# Minibinder design against a Cytobacillus head-tail adaptor protein

An arginine on a β-strand stood out in the binding site of this Cytobacillus head-tail adaptor protein, because two helices of the starting 65-residue minibinder met over its side chain. Every structure and outcome below reflects how a prediction model saw the interface, and none was measured in a laboratory.

Target sequence, possibly a single domain: MKKDKTGYIYTQVVLRDEEGNVITDDYGRPVMDYIPNIPFIIRSWQPYSPQMASDRYAIRVPEVNYRFFSDPDDRLDFKVRFSFRGNDYRIEYPLKYERHYEILITELKK

Starting binder: PPDLPDEAVDKIENVFYNVRFEGGVTDAEEIYPLVIAQTPDLTVSEADIRALLDEYIEEYPDDDQ

A model of the two together, with the target as the first chain:
């Protein structure tokens, strides 16, 4: 009955050709890509605002559109980029409590 | 359907997390009426709401006695 929501943390990965070989530049260095890669579970996902963050947490976070809840996860930290439901986001402030996180985020628009 | 609509689950989940972590309410007998009162527009039974809430409540046991 409960349904988990999945986000994907961006990481750098080495680009590979169709045969699985590492693609290198003219200097023999691996070519890197930056993709939504590592899954994590998103709980409650709610619209949020800088004023709500000031009222609730007494912090100044000028670019906040949403807040989500999660289990503790060291990968979820300041400035981490992730993808969720086809959109990209950046973590602006992770409130790290012992048994859960409350994470303030901004949508990255193109 | 055998499962609740996604929109209903999302709404119940959001209200639960606010009641539990913003409101600090940990007792199931207090959580049920608070969440039900804040989800009046859902077309789901109170029994189904309670069943879903039990899954969330079990995940966050109250350690204070």
């Amino acid at each position: 009955m409960k349904k988990d929501k999945t986000g994907y943390i961006y990481t750098q990965v080495v680009l590979r050709d169709e045969e699985g070989n590492v693609i290198t530049d003219d200097y023999g260095r691996p070519v890197m890509d930056y993709i939504p890669n590592i899954p994590f579970i998103i709980r409650s996902w709610q619209p949020y605002s800088p004023q709500m963050a000031s009222d609730r947490y007494a912090i100044r976070v000028p670019e906040v559109n949403y807040r989500f809840f999660s289990d503790p996860d060291d990968r979820l930290d300041f400035k981490v980029r992730f993808s969720f439901r086809g959109n990209d986001y950046r973590i602006e402030y992770p409130l790290k409590y012992e048994r859960h996180y409350e994470i303030l985020i901004t949508e990255l628009k193109k | 359907p055998p499962d609740l609509p996604d929109e209903a689950v999302d709404k119940i989940e959001n209200v639960f997390y606010n009641v539990r972590f913003e409101g600090g309410v940990t007792d199931a007998e207090e959580i049920y009426p608070l969440v039900i009162a804040q989800t009046p527009d859902l077309t789901v039974s109170e029994a189904d709401i309670r069943a879903l809430l039990d899954e969330y409540i079990e995940e966050y046991p109250d350690d204070d006695q």

Binder helix 1 ran from the target's Lys3 and Lys5, past that arginine (Arg43), to Arg56 and Arg67. Helix 3 lay against the target's Met1 and Lys2. Each variant was built on the current lead, initially the starting binder, and compared with it.

## Helix 3 and the target's N-terminus

A51N left predicted binding essentially unchanged. Neither alanine nor asparagine at this helix 3 position made a steady contact with the target, which probably explained the indifference. The replacement was not kept.

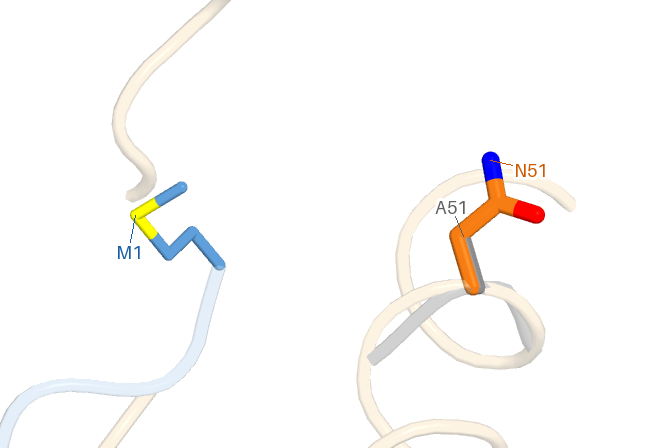
A51N near target Met1, with the old side chain in gray, the new one in orange and target residues in blue. These views use one predicted model apiece and draw its polar contacts as dashes; only those that persist from model to model count as bonds in the text.

D6Y together with E55K made the binder far less likely to bind, by the model, which could no longer place it reliably. In the current lead, Asp6 of helix 1 formed a salt bridge with the target's Lys3, while Glu55 of helix 3 rested on Met1 and Lys2 and hydrogen-bonded to the Lys2 backbone. Removing two acids and adding a lysine plausibly suited this basic stretch poorly, though neither replacement was tested alone.

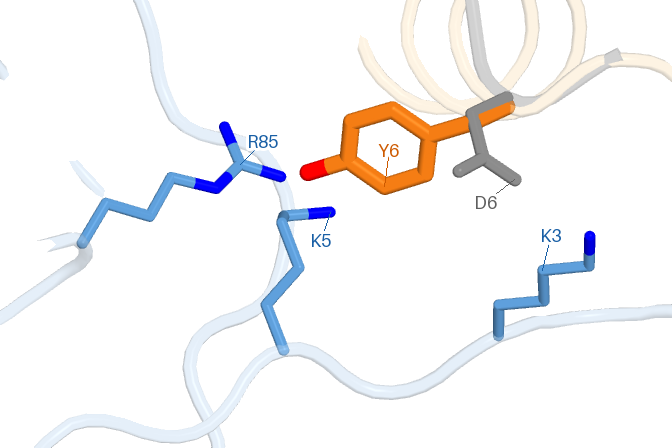
D6Y, with the variant laid onto the earlier design's pose, beside target Lys3, Lys5 and Arg85.

## Helix 1 along the strands

Y17W was predicted to impair binding. The binder's Tyr17 had lain against the target's Arg43, Ser44 and Phe69 and hydrogen-bonded to Arg43. Tryptophan kept the packing and reached His100, but lost the hydrogen bond. Although the binder's Tyr60 picked up bonds to Arg43 and Asp71, its Glu13 slipped off Ser44 and its Arg20 came near the target's like-charged Arg99. The larger ring may have unsettled the helix, and tyrosine stayed.

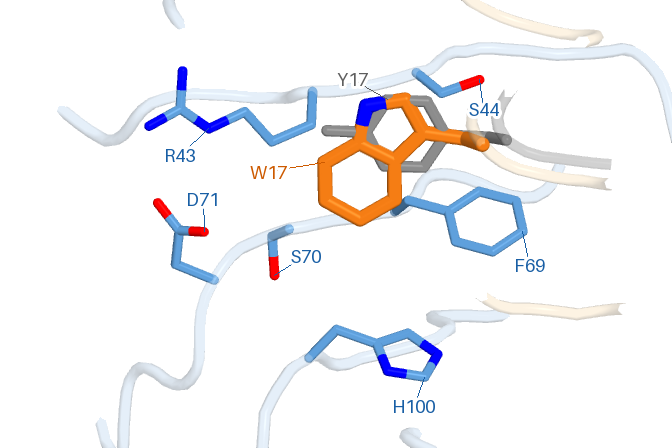
Y17W among target Arg43, Ser44, Phe69 and His100.

With E22D, the modelled interaction got stronger. Glu22 of helix 1 had leaned on the target's Arg56 but formed a salt bridge only with Arg67. Aspartate, one methylene shorter, paired with both arginines, apparently outweighing its closeness to the target's acidic Glu102. The binder's Asp64 also gained a salt bridge to Arg99. This variant became the current lead.

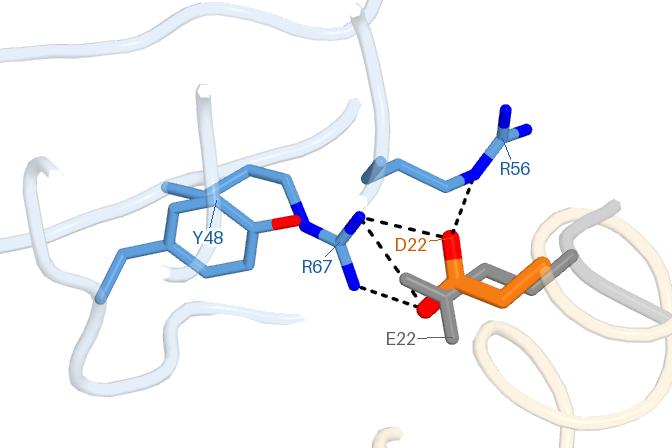
E22D beside target Tyr48, Arg56 and Arg67.

E13Y was predicted to be harmful and was dropped. Tyrosine at this helix 1 position still lay against the target's Arg43 and Ser44 and found a hydrogen bond to Asp4. It gave up the glutamate's salt bridge to Lys5 and hydrogen bond to the Ser44 backbone, however, and helix 3 lost some packing on Met1 and Lys2. The carboxylate seemed to supply something that bulk could not.

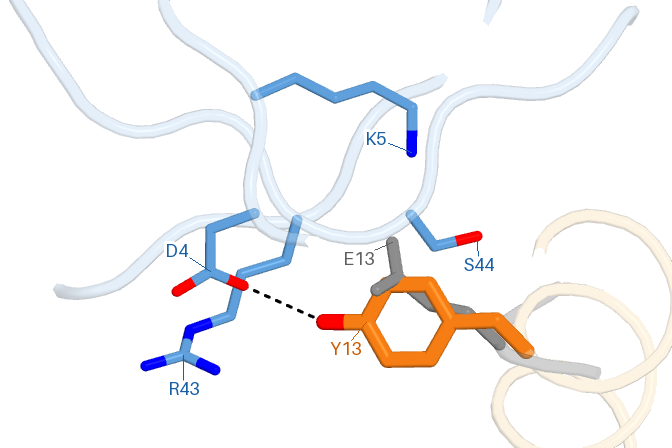
E13Y with target Asp4, Lys5, Arg43 and Ser44.

## The arginine pair and the aromatic patch

The modelled interaction became much weaker with D22Q. Glutamine still rested on the target's Arg56, but the neutral amide forfeited the salt bridges to Arg56 and Arg67. Since glutamate, of nearly the same shape, had held Arg67, the missing charge was the likely cause. Asp22 stayed.

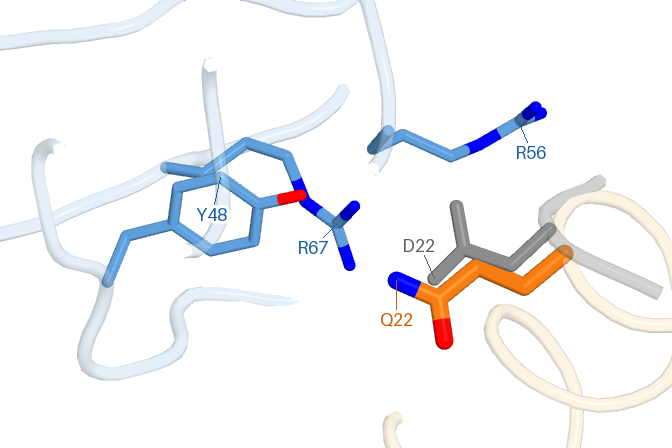
D22Q facing target Tyr48, Arg56 and Arg67.

Combining D22T with E55A was predicted to impair binding severely. Threonine offered only a hydrogen bond to the target's Arg67 in place of the aspartate's salt bridges. On helix 3, alanine still touched Met1 but lost the glutamate's hold on Lys2. The result agreed with a need for charge at binder position 22, but the loss could not be divided between the replacements, and both were discarded.

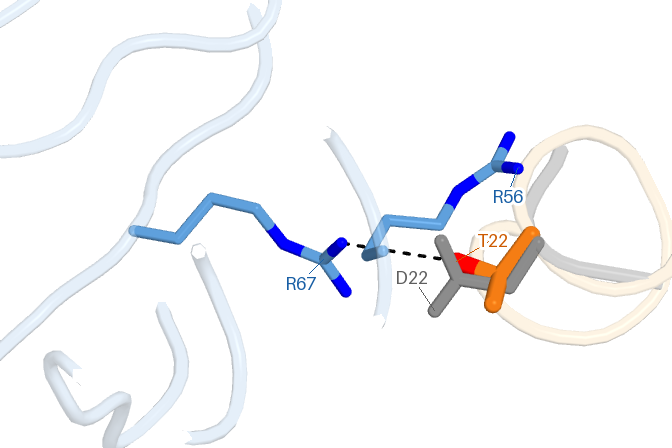
D22T with target Arg56 and Arg67.

F21L left the binder much less likely to bind, by the model. Leucine in helix 1 still touched the target's Phe69 and His100, as phenylalanine had, but the hydrogen bond from this residue's backbone to Arg56 disappeared. So did the contacts between the binder's Asp64 and the target's Arg99. A flat ring may have seated the helix on these aromatic residues better than a branched side chain could, and Phe21 was retained.

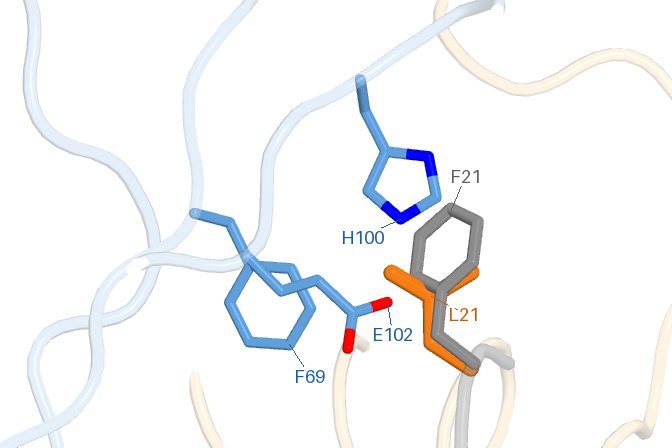
F21L against target Phe69, His100 and Glu102.

## Helix 1 and its neighbouring loops

N14M weakened the modelled interaction and was not adopted. The binder's Asn14 had hydrogen-bonded to the target's Ser44 and to the backbone of Trp45. Methionine lacked the amide for those bonds and simply lay against Gln46. A new salt bridge from the binder's Asp63 to Arg99 evidently did not compensate.

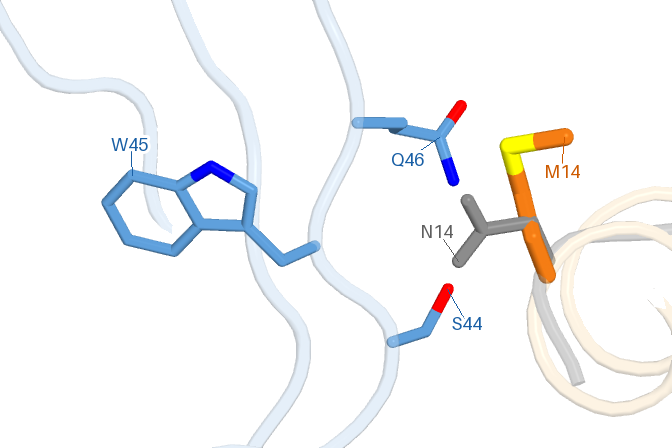
N14M beside target Ser44, Trp45 and Gln46.

The pair F21Y and Y56W was predicted to be harmful. Tyr21 preserved the packing on the target's Phe69 and His100 and the backbone bond to Arg56, while Trp56 in helix 3 rested on Lys2 as tyrosine had. These local contacts did not explain the outcome. Farther away, the binder's Glu13 loosened from Arg43 and Ser44, and its Leu52 left Lys2. Neither replacement could be singled out, and neither was kept.

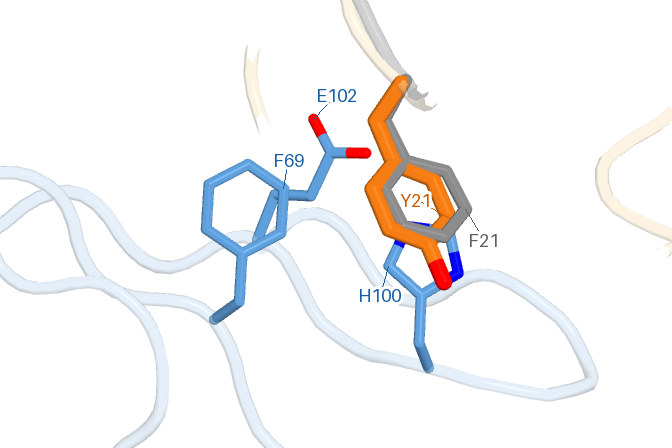
F21Y with target Phe69, His100 and Glu102.

L4A with Q65M was predicted to be harmless, but brought no gain. Binder residue 4, in the N-terminal loop, bonded to the target's Lys3 through its backbone, which alanine did equally well. At the other terminus, Gln65 had no steady partner and methionine only grazed Tyr97. The salt bridge to Arg99 passed from the binder's Asp64 to Asp63. The current lead stayed as it was.

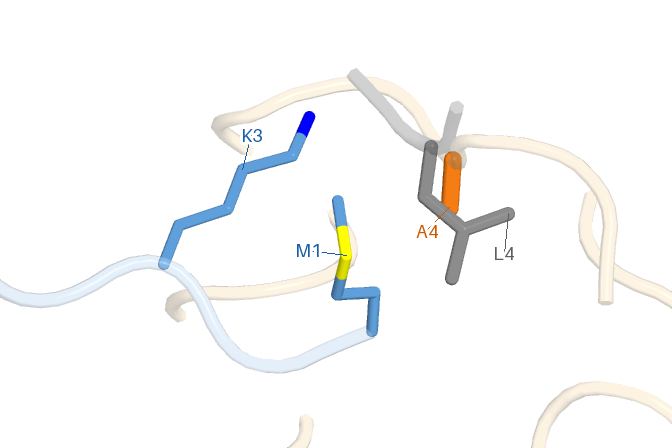
L4A near target Met1 and Lys3.

## Around target Arg43

Y17G plus E59M made binding far less likely, by the model, and no dependable arrangement of the complex emerged. Glycine removed the ring that had covered the target's Arg43, Ser44 and Phe69, and it also tends to destabilize helices. Methionine removed the charge with which Glu59 of helix 3 had paired with Lys2 and Arg43. Either or both could have been responsible, and the variant was set aside.

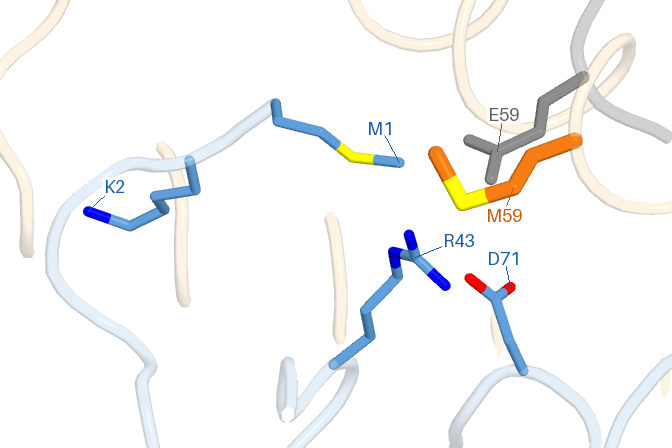
E59M with target Met1, Lys2, Arg43 and Asp71.

E59Y was predicted to improve binding. Despite its salt bridges, the binder's Glu59 had sat close to the target's like-charged Asp71. Tyrosine packed against Met1, Arg43 and Asp71 and hydrogen-bonded to the latter two, while the binder's Leu52 and Glu55 lost some packing on the target's N-terminus. A neutral ring with a hydroxyl probably suited a spot where opposite charges lay side by side. The variant became the current lead.

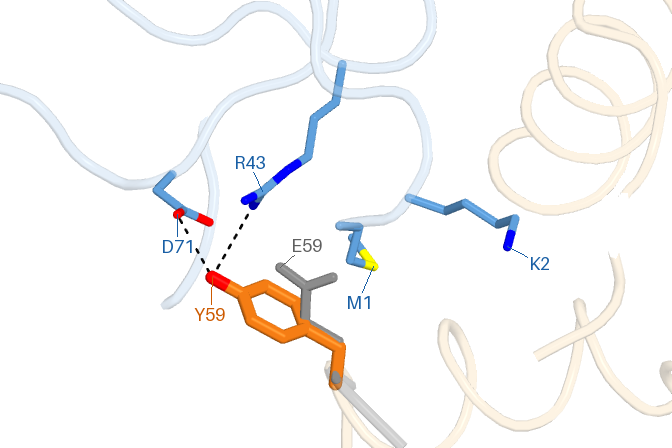
E59Y among target Met1, Lys2, Arg43 and Asp71.

## The two ends of helix 1 and the binder's termini

D22Y with Q65T was predicted to be very harmful, leaving the binder without a trustworthy position. Tyrosine put an uncharged ring where Asp22 had bridged the target's Arg56 and Arg67, whereas the binder's Gln65 had only brushed Glu98. Position 22 was therefore the likelier cause, although the variant did not isolate it. Neither replacement was carried forward.

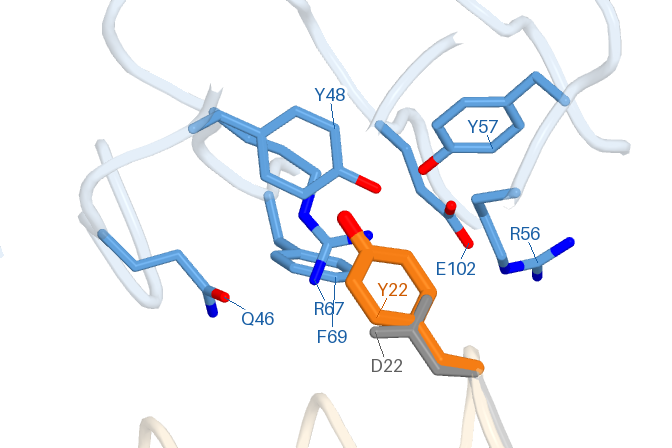
D22Y, with the variant laid onto the earlier design's pose, near target Arg56, Tyr57, Arg67 and Phe69.

D10E made no appreciable difference to the modelled interaction. Aspartate at this helix 1 position paired with the target's Lys5, and the longer glutamate paired with Arg85 instead. One salt bridge seemed as good as the other, and Asp10 remained.

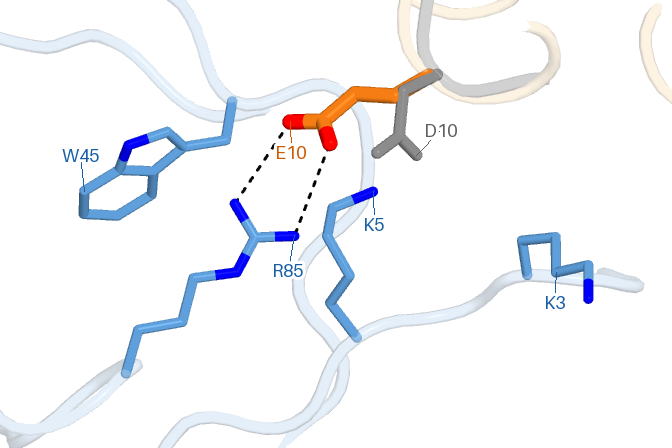
D10E with target Lys3, Lys5, Trp45 and Arg85.

With P1S and V9L together, the binder was more likely to bind, by the model. Its N-terminal proline had made no steady contact, whereas serine lay against the target's Lys2 and hydrogen-bonded to it. In helix 1, leucine extended the valine's packing on Lys3 to include Lys2, presumably exploiting the nonpolar stems of the lysines. The binder's Glu13 also came near the target's acidic Asp4. The gain belonged to the pair, and both entered the current lead.

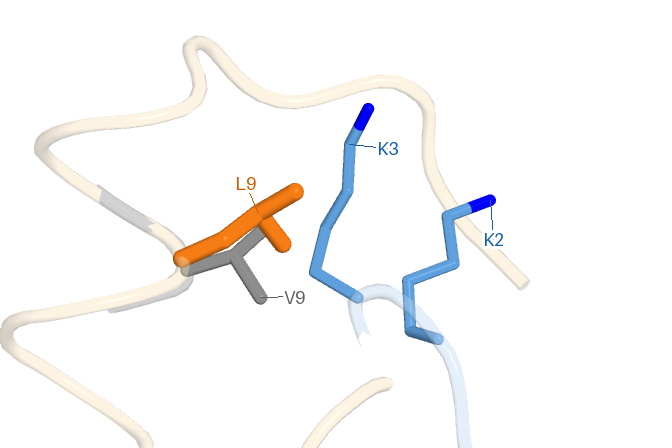
V9L against target Lys2 and Lys3.

F21L, made on this new background, greatly weakened the modelled interaction. Phe21 had again packed on the target's Phe69 and His100, with its backbone bonded to Arg56, but with leucine the model could not settle on a binding mode. The changes elsewhere had apparently not relieved the need for the ring, and phenylalanine stayed.

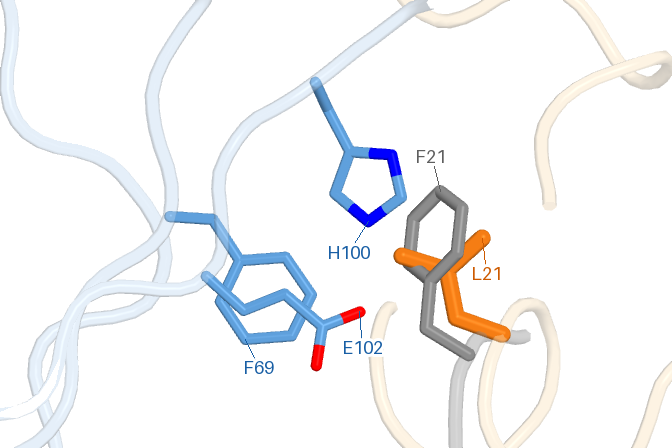
F21L beside target Phe69, His100 and Glu102.

## The resulting complex

The best design carried P1S, V9L, E22D and E59Y. Its interface was predicted with confidence, and by the model it was far more likely to bind than the starting binder.

Final binder: SPDLPDEALDKIENVFYNVRFDGGVTDAEEIYPLVIAQTPDLTVSEADIRALLDEYIEYYPDDDQ

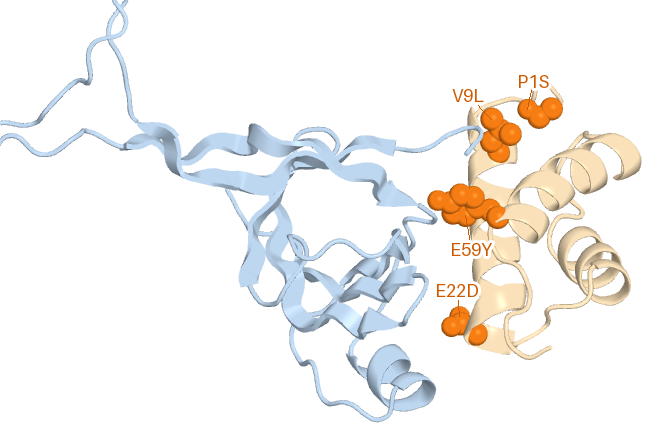
The whole final complex, with the target in pale blue, the binder in pale orange and the side chains that differ from the start as orange spheres.

## What the predictions favored

Helix 1 carried much of the modelled interface. The predictions favored aspartate at binder position 22, between the target's Arg56 and Arg67, and phenylalanine at 21, on Phe69 and His100. They preferred tyrosine at 17, over Arg43, Ser44 and Phe69. The target's Lys5 and Ser44–Trp45 stretch were best served by polar partners, glutamate at 13 and asparagine at 14.

On helix 3, tyrosine at 59 suited the neighbouring Arg43 and Asp71 better than glutamate did. Serine at 1 and leucine at 9 were favored as a pair against the target's N-terminal lysines. Binder positions 4, 10, 51 and 65 tolerated the modest changes that could be assessed there.

The predictions argued most strongly against an uncharged residue at 22 and leucine at 21, and also against tyrosine at 13, methionine at 14 and tryptophan at 17. Removing the acids at 6 and 55, or the ring at 17, was disfavored only in combined variants, so those warnings were less certain.